# Designing a minibinder against a sigma-70 family sigma factor

Target, a sigma-70 family RNA polymerase sigma factor (possibly one domain of it): MDRIEYLMKNYSDVKLKFSLVENQLLNFRPISEESVIQSLVYEKPDMERVKTSQTNSRSENIALSFREKLEKENKEYWDSLMACYHFLKTELEFFESMVNLIPDDLKQFAKDLIFNEMSWDDISSHYEISRSTISYRKRKVHQQLKKCYGWMSRNIDLDESAFQIPLSN

Starting design, an 80-residue minibinder: SYFNTPEGRKRLKKYLKFLILLVPKAFMQLPDFTPEDGDRLFEILKQVLAENPNESEEVVKEKLSKAQEDFVKEKKEENQ

Predicted complex (target, then binder):
């Protein structure tokens, strides 16, 4: 199953995933201070009993290690969410734009199949067409989208060398 | 080339979203449209952009749309 066929079949699932990632970014919850401290203590199970001054130095070292670990883990998590968000946003925005460019004779059929998730029975009843005609029209939609994605992968957003435009600073 | 300058790159970025809709539109309008045709159309659209540095965004978009329409019309005539 190619990317385009996957998007045509699973649009609502991809859209849901995007919404979930967006929600996680909006409600970003940093890794808790308690969880990190407990992890550091657990990973050092042989904590020797030391003098009070040495005990204070060990607590300070745990606190310093906590802040470094917290910063790193929160940054990595945030970066991963942001990368996923941008990937899904780009995929969905381009796919939606291409479906909206489909010629009027197939555009509403494509929207009903992909965006509105009408079953083939619903489409057959609504358009008064056979399942073989549905299959034919779906293939036509897929072929039109495939040509656009083929060109895009050579020139825009998928291969920055094809743009020959350095990023501005 | 104009698009190798900072001004040219900034201008291309400004219109890029619009340009990437016009080329796929031609693929939808012409059954025999090839990736090479897409490359030619994209170069034509970049040239229109470079030749109209002082026009409003609205006028530039109108000229870009017209260039796409003219390219599609010429390709239809070639294909009979």
């Amino acid at each position: 199953m190619d990317r385009i066929e996957y998007l045509m079949k699973n649009y609502s699932d991809v859209k849901l995933k995007f919404s979930l990632v967006e929600n996680q970014l909006l409600n970003f919850r940093p890794i808790s201070e308690e969880s990190v401290i407990q992890s550091l203590v657990y990973e050092k199970p042989d904590m020797e009993r030391v003098k009070t001054s040495q005990t204070n130095s060990r607590s300070e070292n745990i606190a310093l290690s906590f802040r470094e670990k917290l910063e790193k883990e929160n940054k990595e998590y945030w970066d991963s969410l942001m990368a996923c968000y941008h990937f899904l946003k780009t995929e969905l925005e381009f796919f939606e734009s291409m479906v909206n460019l489909i010629p009027d004779d197939l555009k509403q059929f494509a929207k009903d199949l992909i965006f509105n998730e009408m079953s083939w029975d619903d489409i057959s009843s609504h358009y008064e067409i056979s399942r073989s005609t549905i299959s034919y029209r779906k293939r036509k939609v897929h072929q039109q989208l495939k040509k656009c994605y083929g060109w895009m992968s050579r020139n825009i957003d998928l291969d920055e060398s094809a743009f020959q435009i350095p990023l501005s600073n | 080339s104009y698009f190798n300058t900072p001004e040219g790159r900034k201008r291309l970025k400004k219109y890029l979203k619009f340009l990437i809709l016009l080329v796929p539109k031609a693929f939808m309008q012409l059954p025999d449209f090839t990736p090479e045709d897409g490359d030619r159309l994209f170069e034509i659209l970049k040239q229109v952009l470079a030749e109209n540095p002082n026009e409003s965004e609205e006028v530039v978009k109108e000229k870009l749309s017209k260039a796409q329409e003219d390219f599609v019309k010429e390709k239809k005539e070639e294909n009979q």

The site was mostly helical. One stretch of the target contributed Met98, Leu101 and the loop residue Ile102, and another ran from Gln144 to Ile156, including Cys148, Trp151 and Arg154. The binder's first helix laid nonpolar side chains across both stretches, while its second met the region around target Trp151.

No experiment stands behind these structures or binding outcomes; all of them are predictions. Each mutant was made from the baseline, the best design up to that point, and compared with it.

## The nonpolar face of the first helix

Binding was evaluated for Ile20Trp + Val23Leu + Asp39Gln, which was predicted to hurt it. In the baseline, binder Ile20 lay against target Met152 and Ile156, and Val23 against target Trp151. Binder Asp39 formed hydrogen bonds to target Trp151 and Asn155 and a salt bridge with Arg154. The mutant could not be placed reliably on the target. Crowding by the larger side chains or loss of the charge could have been responsible, and the starting design was kept.

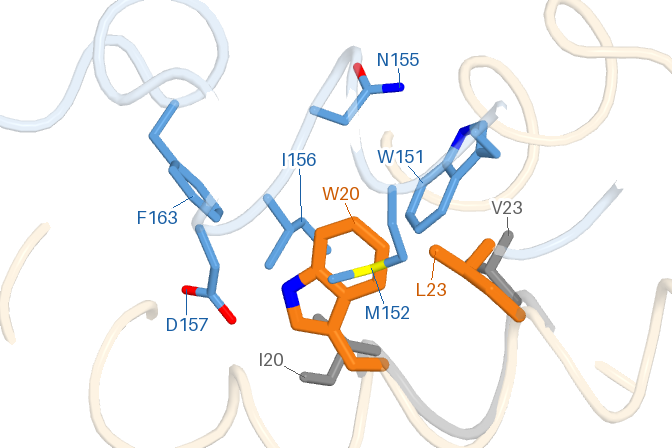
Ile20Trp and Val23Leu laid onto the earlier pose, with old side chains in gray, new ones in orange and target residues, including Trp151, Met152 and Ile156, in blue. These views use one predicted model apiece and draw its polar contacts as dashes; the text goes by what most predictions agree on, which may be fewer bonds.

The modelled grip of the Val23Ala mutant on the target loosened. Binder Val23 had rested on target Trp151, and with alanine there no dependable pose emerged. Alanine lacks valine's two branching methyl groups, which probably helped cover the indole ring. Valine stayed.

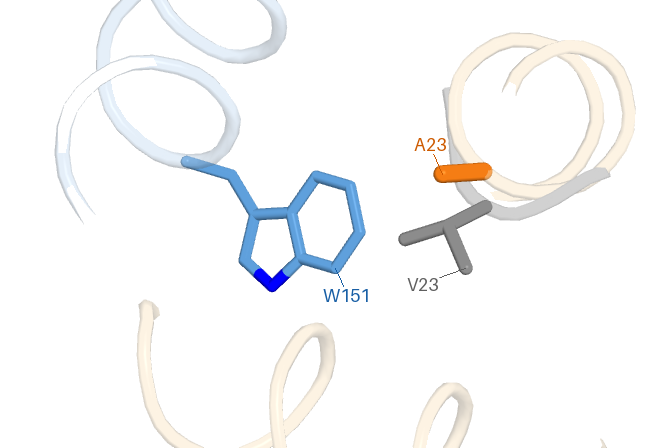
Val23Ala laid onto the earlier pose, beside target Trp151.

The Leu21Ala mutant's predicted grip was looser than before. Binder Leu21 had only grazed target Ser97, Met98 and Leu101, yet shortening it left the binder's placement uncertain. Such light contacts did not readily explain the loss, and leucine was retained.

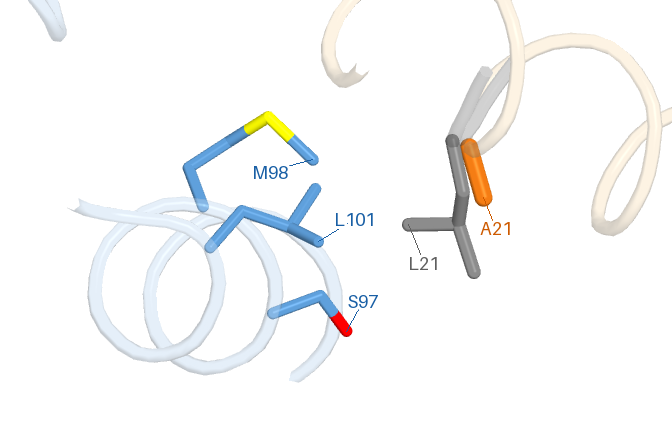
Leu21Ala near target Ser97, Met98 and Leu101.

Met28Ser was tested next and was predicted to weaken binding. Binder Met28 had reached into a largely nonpolar patch formed by target Met98, Leu101, Ile102, Gln144 and Cys148. The mutant gave no trustworthy pose, presumably because a short, polar serine could not fill the space occupied by a long, flexible methionine. The baseline was unchanged.

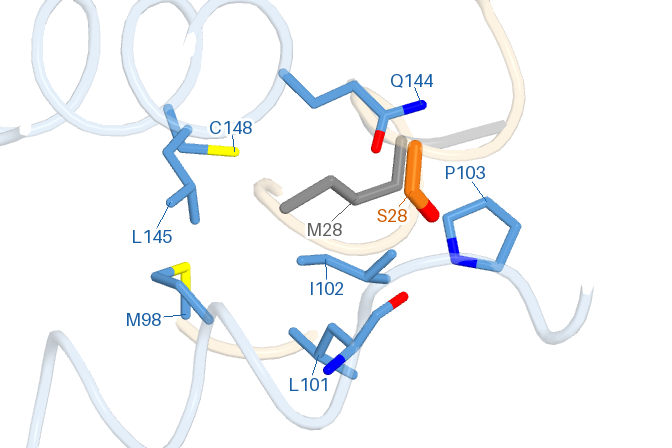
Met28Ser laid onto the earlier pose, among target Met98, Leu101, Ile102, Gln144 and Cys148.

## The margins of the site

With Pro35Leu, the computed grip on the target tightened. Binder Pro35, in the second helix, had made only glancing contact with target Trp151 and Arg154, whereas leucine packed against both. Its longer reach probably let it cover the indole and the hydrocarbon stem of the arginine, since even a charged residue offers some nonpolar surface. This mutant became the baseline.

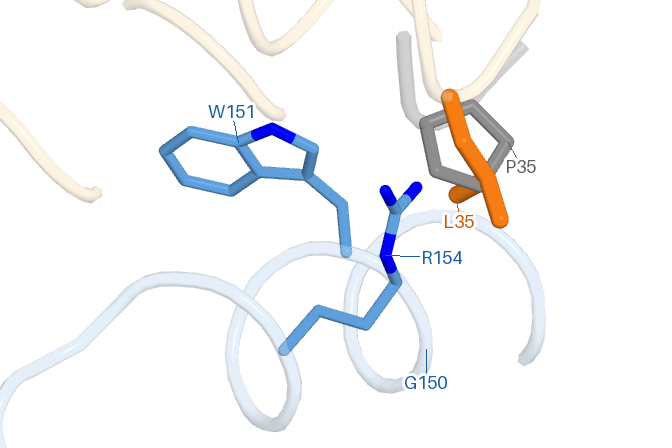
Pro35Leu beside target Trp151 and Arg154.

The Lys17Phe mutant's hold was predicted to be weaker than the baseline's. Binder Lys17, in the first helix, had formed a salt bridge with target Glu93. Phenylalanine instead lay against Glu93 and Phe94, and binder Leu21 also came to rest on Phe94. In this setting the added packing apparently did not repay the lost charge pair, and the mutation was set aside.

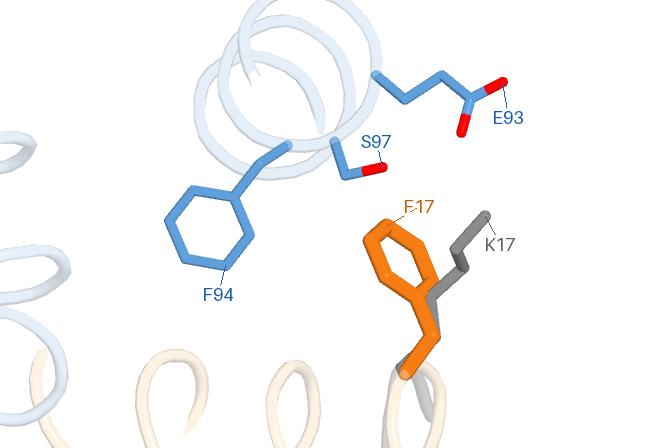
Lys17Phe near target Glu93, Phe94 and Ser97.

## The first helix and the polar contacts of the second

Binding was assessed for Ile20Phe + Met28Ile + Asp39Leu, which was predicted to harm it greatly. In this baseline, binder Ile20 touched target Phe94 and Ile156, Met28 occupied the patch around target Leu101, and Asp39 kept its polar links to target Trp151, Arg154 and Asn155. No convincing complex was obtained. Leucine could form none of those polar links, but the two changes in shape might have mattered as much. None of the mutations was kept.

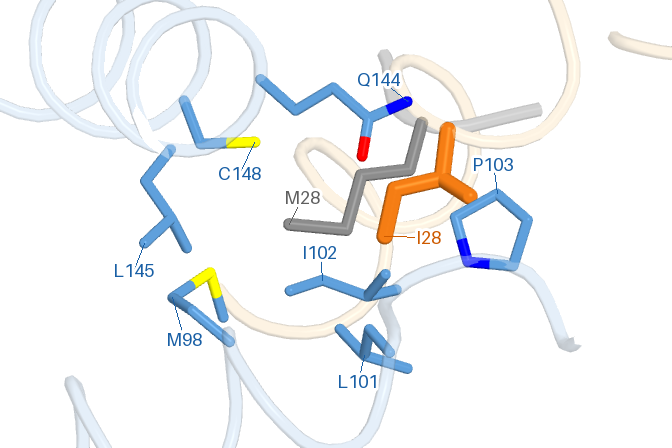
Met28Ile laid onto the earlier pose, among target Met98, Leu101, Ile102, Pro103 and Cys148.

The predicted grip of Leu16Phe + Leu21Gln + Asp39Asn loosened sharply. Binder Leu16 had brushed target Ile156 and Glu160, and Leu21 had sat at the fringe of target Ser97, Met98 and Leu101. At binder position 39, asparagine preserved aspartate's size and could still form hydrogen bonds, but lacked the charge for a salt bridge with target Arg154. The pose was again unresolved, so the loss could not be traced to any one mutation. The baseline stood.

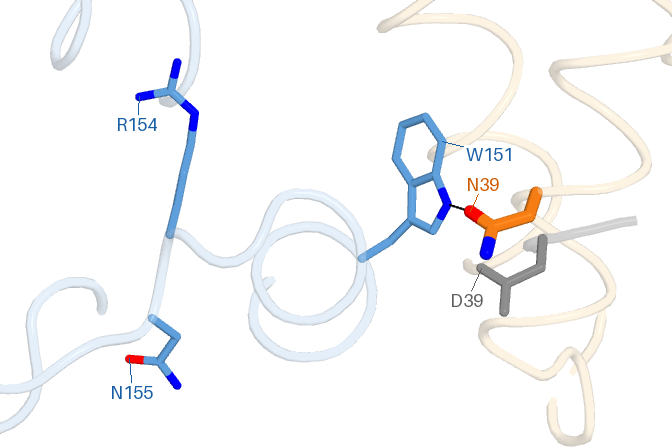
Asp39Asn near target Trp151, Arg154 and Asn155.

The Ile20Pro mutant's modelled grip was far looser than before. Binder Ile20 had packed against target Phe94 and Ile156, and the mutant found no well-defined position on the target. Proline has no backbone NH to donate within a helix, so it probably distorted the main binding helix as well as removing isoleucine's contacts. It was discarded.

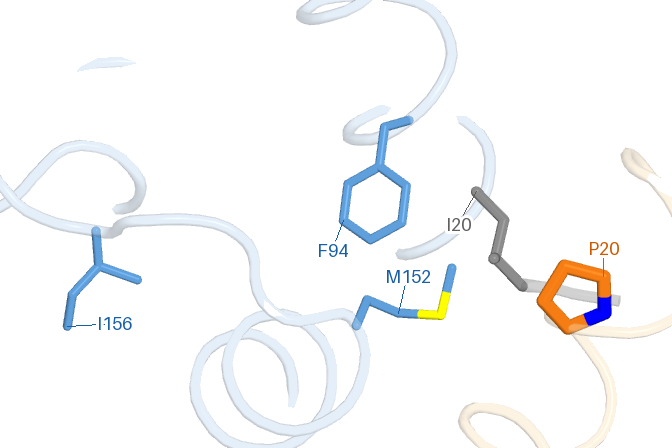
Ile20Pro near target Phe94, Met152 and Ile156.

## Around target Phe94 and Trp151

The combination Lys17Phe + Pro24Phe + Phe42Glu was predicted to help binding greatly. Binder Pro24 had touched target Met98 and Cys148. Phenylalanine kept these contacts and added Phe94, Trp151 and Met152, bridging the two stretches of the site. Binder Phe17 again exchanged the salt bridge for packing on target Glu93 and Phe94, and Glu42 lay against target Trp151 as Phe42 had. Binder Met28 lost contact with target Cys148.

Since Lys17Phe alone had been unfavorable, Pro24Phe was the likeliest source of the gain, perhaps by filling a hydrophobic hollow and removing a proline from the helix. This mutant alone could not establish that. All three mutations were carried forward.

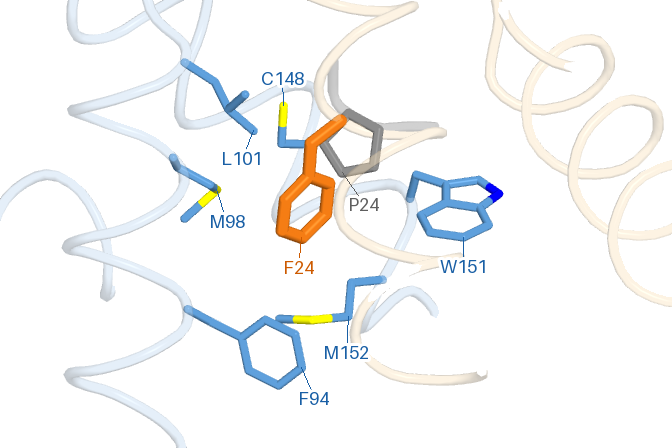
Pro24Phe among target Phe94, Met98, Cys148, Trp151 and Met152.

With Ile20Met, the computed hold on the target slackened considerably. Binder Ile20 now lay against target Phe94 and Trp151, and methionine retained both while adding Met152. The contacts therefore did not explain the loss. One possibility was that compact, branched isoleucine fitted this space better than a flexible chain did. Isoleucine remained.

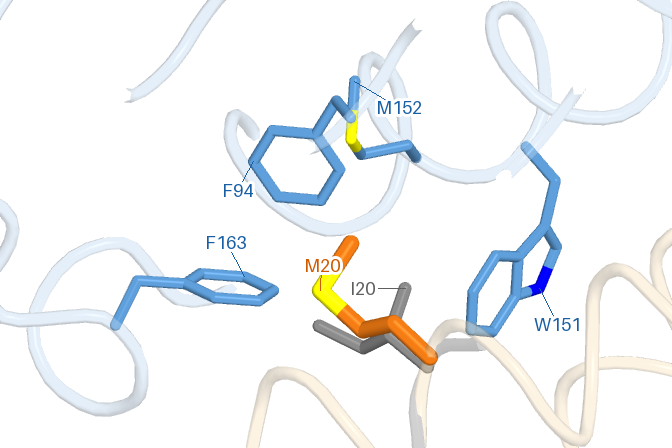
Ile20Met, with the old binder laid onto the new pose, near target Phe94, Trp151 and Met152.

The Phe17Trp mutant's expected grip was much weaker than the baseline's. Tryptophan kept binder Phe17's contacts with target Glu93 and Phe94 and extended to Ser97, while binder Leu21 lost its own contact with Ser97. The larger ring may have displaced its neighbor rather than adding useful surface. Phenylalanine was retained.

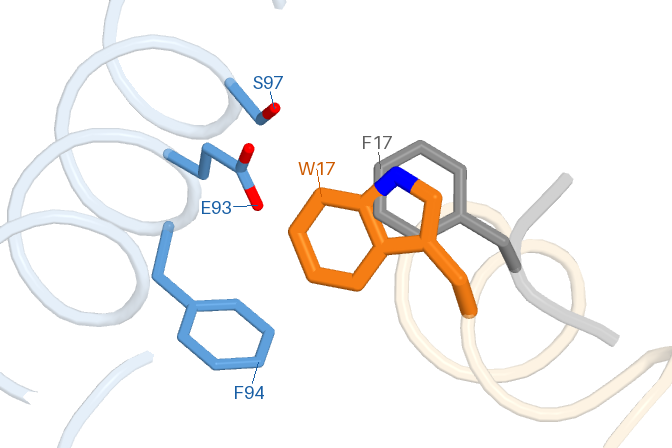
Phe17Trp beside target Glu93, Phe94 and Ser97.

Binding was evaluated for Glu42Phe, which was predicted to improve it. This restored the original residue in the binder's second helix. Both side chains touched target Trp151, but an aromatic ring was probably a better partner for the indole than a carboxylate, which is costly to shield from water. Binder Met28 also regained target Cys148.

This mutant became the baseline. It differed from the earlier Lys17Phe mutant only by Pro24Phe, so that comparison tied the large predicted gain to the phenylalanine at position 24.

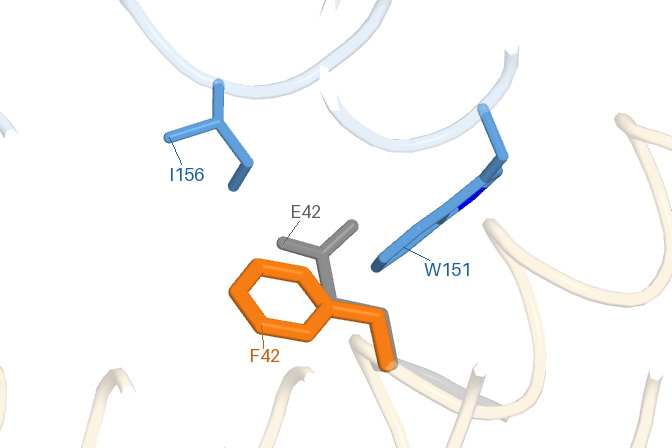
Glu42Phe, with the old binder laid onto the new pose, near target Trp151 and Ile156.

## The two ends of the binding face

The modelled grip of Met28Val + Pro31Glu + Glu36Gln loosened markedly. Binder Met28 had touched target Leu101, Ile102, Pro103, Gln144 and Cys148, whereas valine reached only Pro103. The backbone of binder Pro31, in the loop, had formed a hydrogen bond with target Lys147, but glutamate made no lasting contact. Binder position 36 skimmed target Arg154 with either residue, and binder Phe24 lost target Phe94. The shorter side chain at 28 and the altered loop were both plausible causes, and all three mutations were dropped.

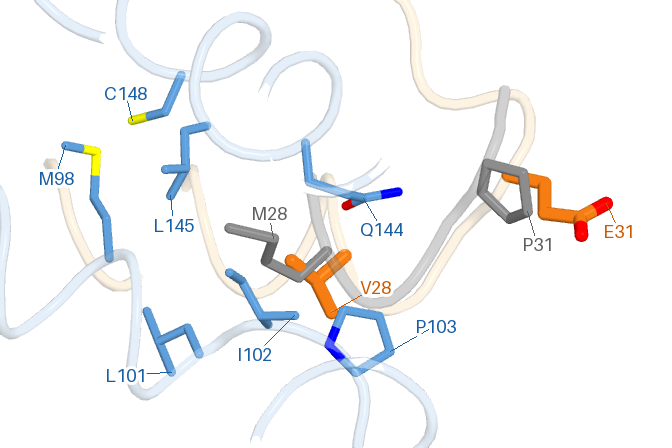
Met28Val and Pro31Glu, with target residues including Leu101, Ile102, Pro103, Gln144 and Cys148.

The Phe17Leu mutant's predicted grip was far looser than before. Leucine still met target Phe94 but lost binder Phe17's contact with target Glu93. With tryptophan also unfavorable, this suggested that the position needed phenylalanine's particular size and flat shape, beyond simple hydrophobicity. The mutation was not adopted.

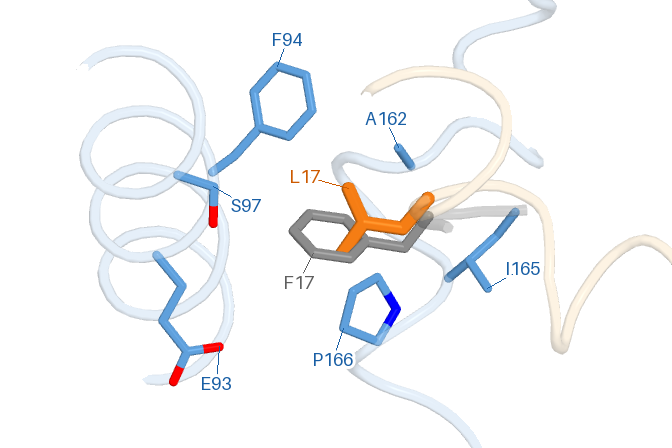
Phe17Leu near target Glu93, Phe94 and Ser97.

## What the target wanted from a binder

The best design overall carried Lys17Phe + Pro24Phe + Pro35Leu. It was predicted to bind far better than the starting design, and its interface was modelled with confidence.

Final design: SYFNTPEGRKRLKKYLFFLILLVFKAFMQLPDFTLEDGDRLFEILKQVLAENPNESEEVVKEKLSKAQEDFVKEKKEENQ

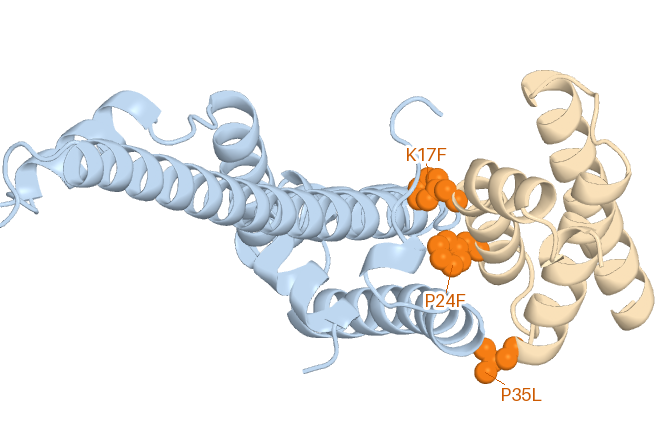
The final complex, with the target in pale blue, the binder in pale orange and the side chains that differed from the start as orange spheres.

The predictions favored a nonpolar helical face centered on an aromatic ring at binder position 24, spanning target Phe94, Met98, Cys148, Trp151 and Met152. Target Trp151 was the hub, also surrounded by binder Ile20, Val23, Phe27, Leu35 and Phe42. There, leucine was preferred to proline at 35, and phenylalanine to glutamate at 42.

Elsewhere on the binder, the models favored branched isoleucine at 20, leucine at 21 and a long methionine at 28, directed toward target Leu101 and Ile102. With Phe24 present, phenylalanine at 17 surpassed both tryptophan and leucine, although lysine was never retested in that setting. The best design also kept binder Asp39 paired with target Arg154, and the backbone hydrogen bond from binder Pro31 to target Lys147. Every mutant that replaced either residue fared worse, but each carried other mutations too.

The predictions argued against trimming the nonpolar side chains at binder positions 21, 23 and 28, and against putting proline within the binding face of the first helix. Nor did they reward extra contacts as such: methionine at 20 and tryptophan at 17 each touched more of the target, yet both were predicted to bind much less well.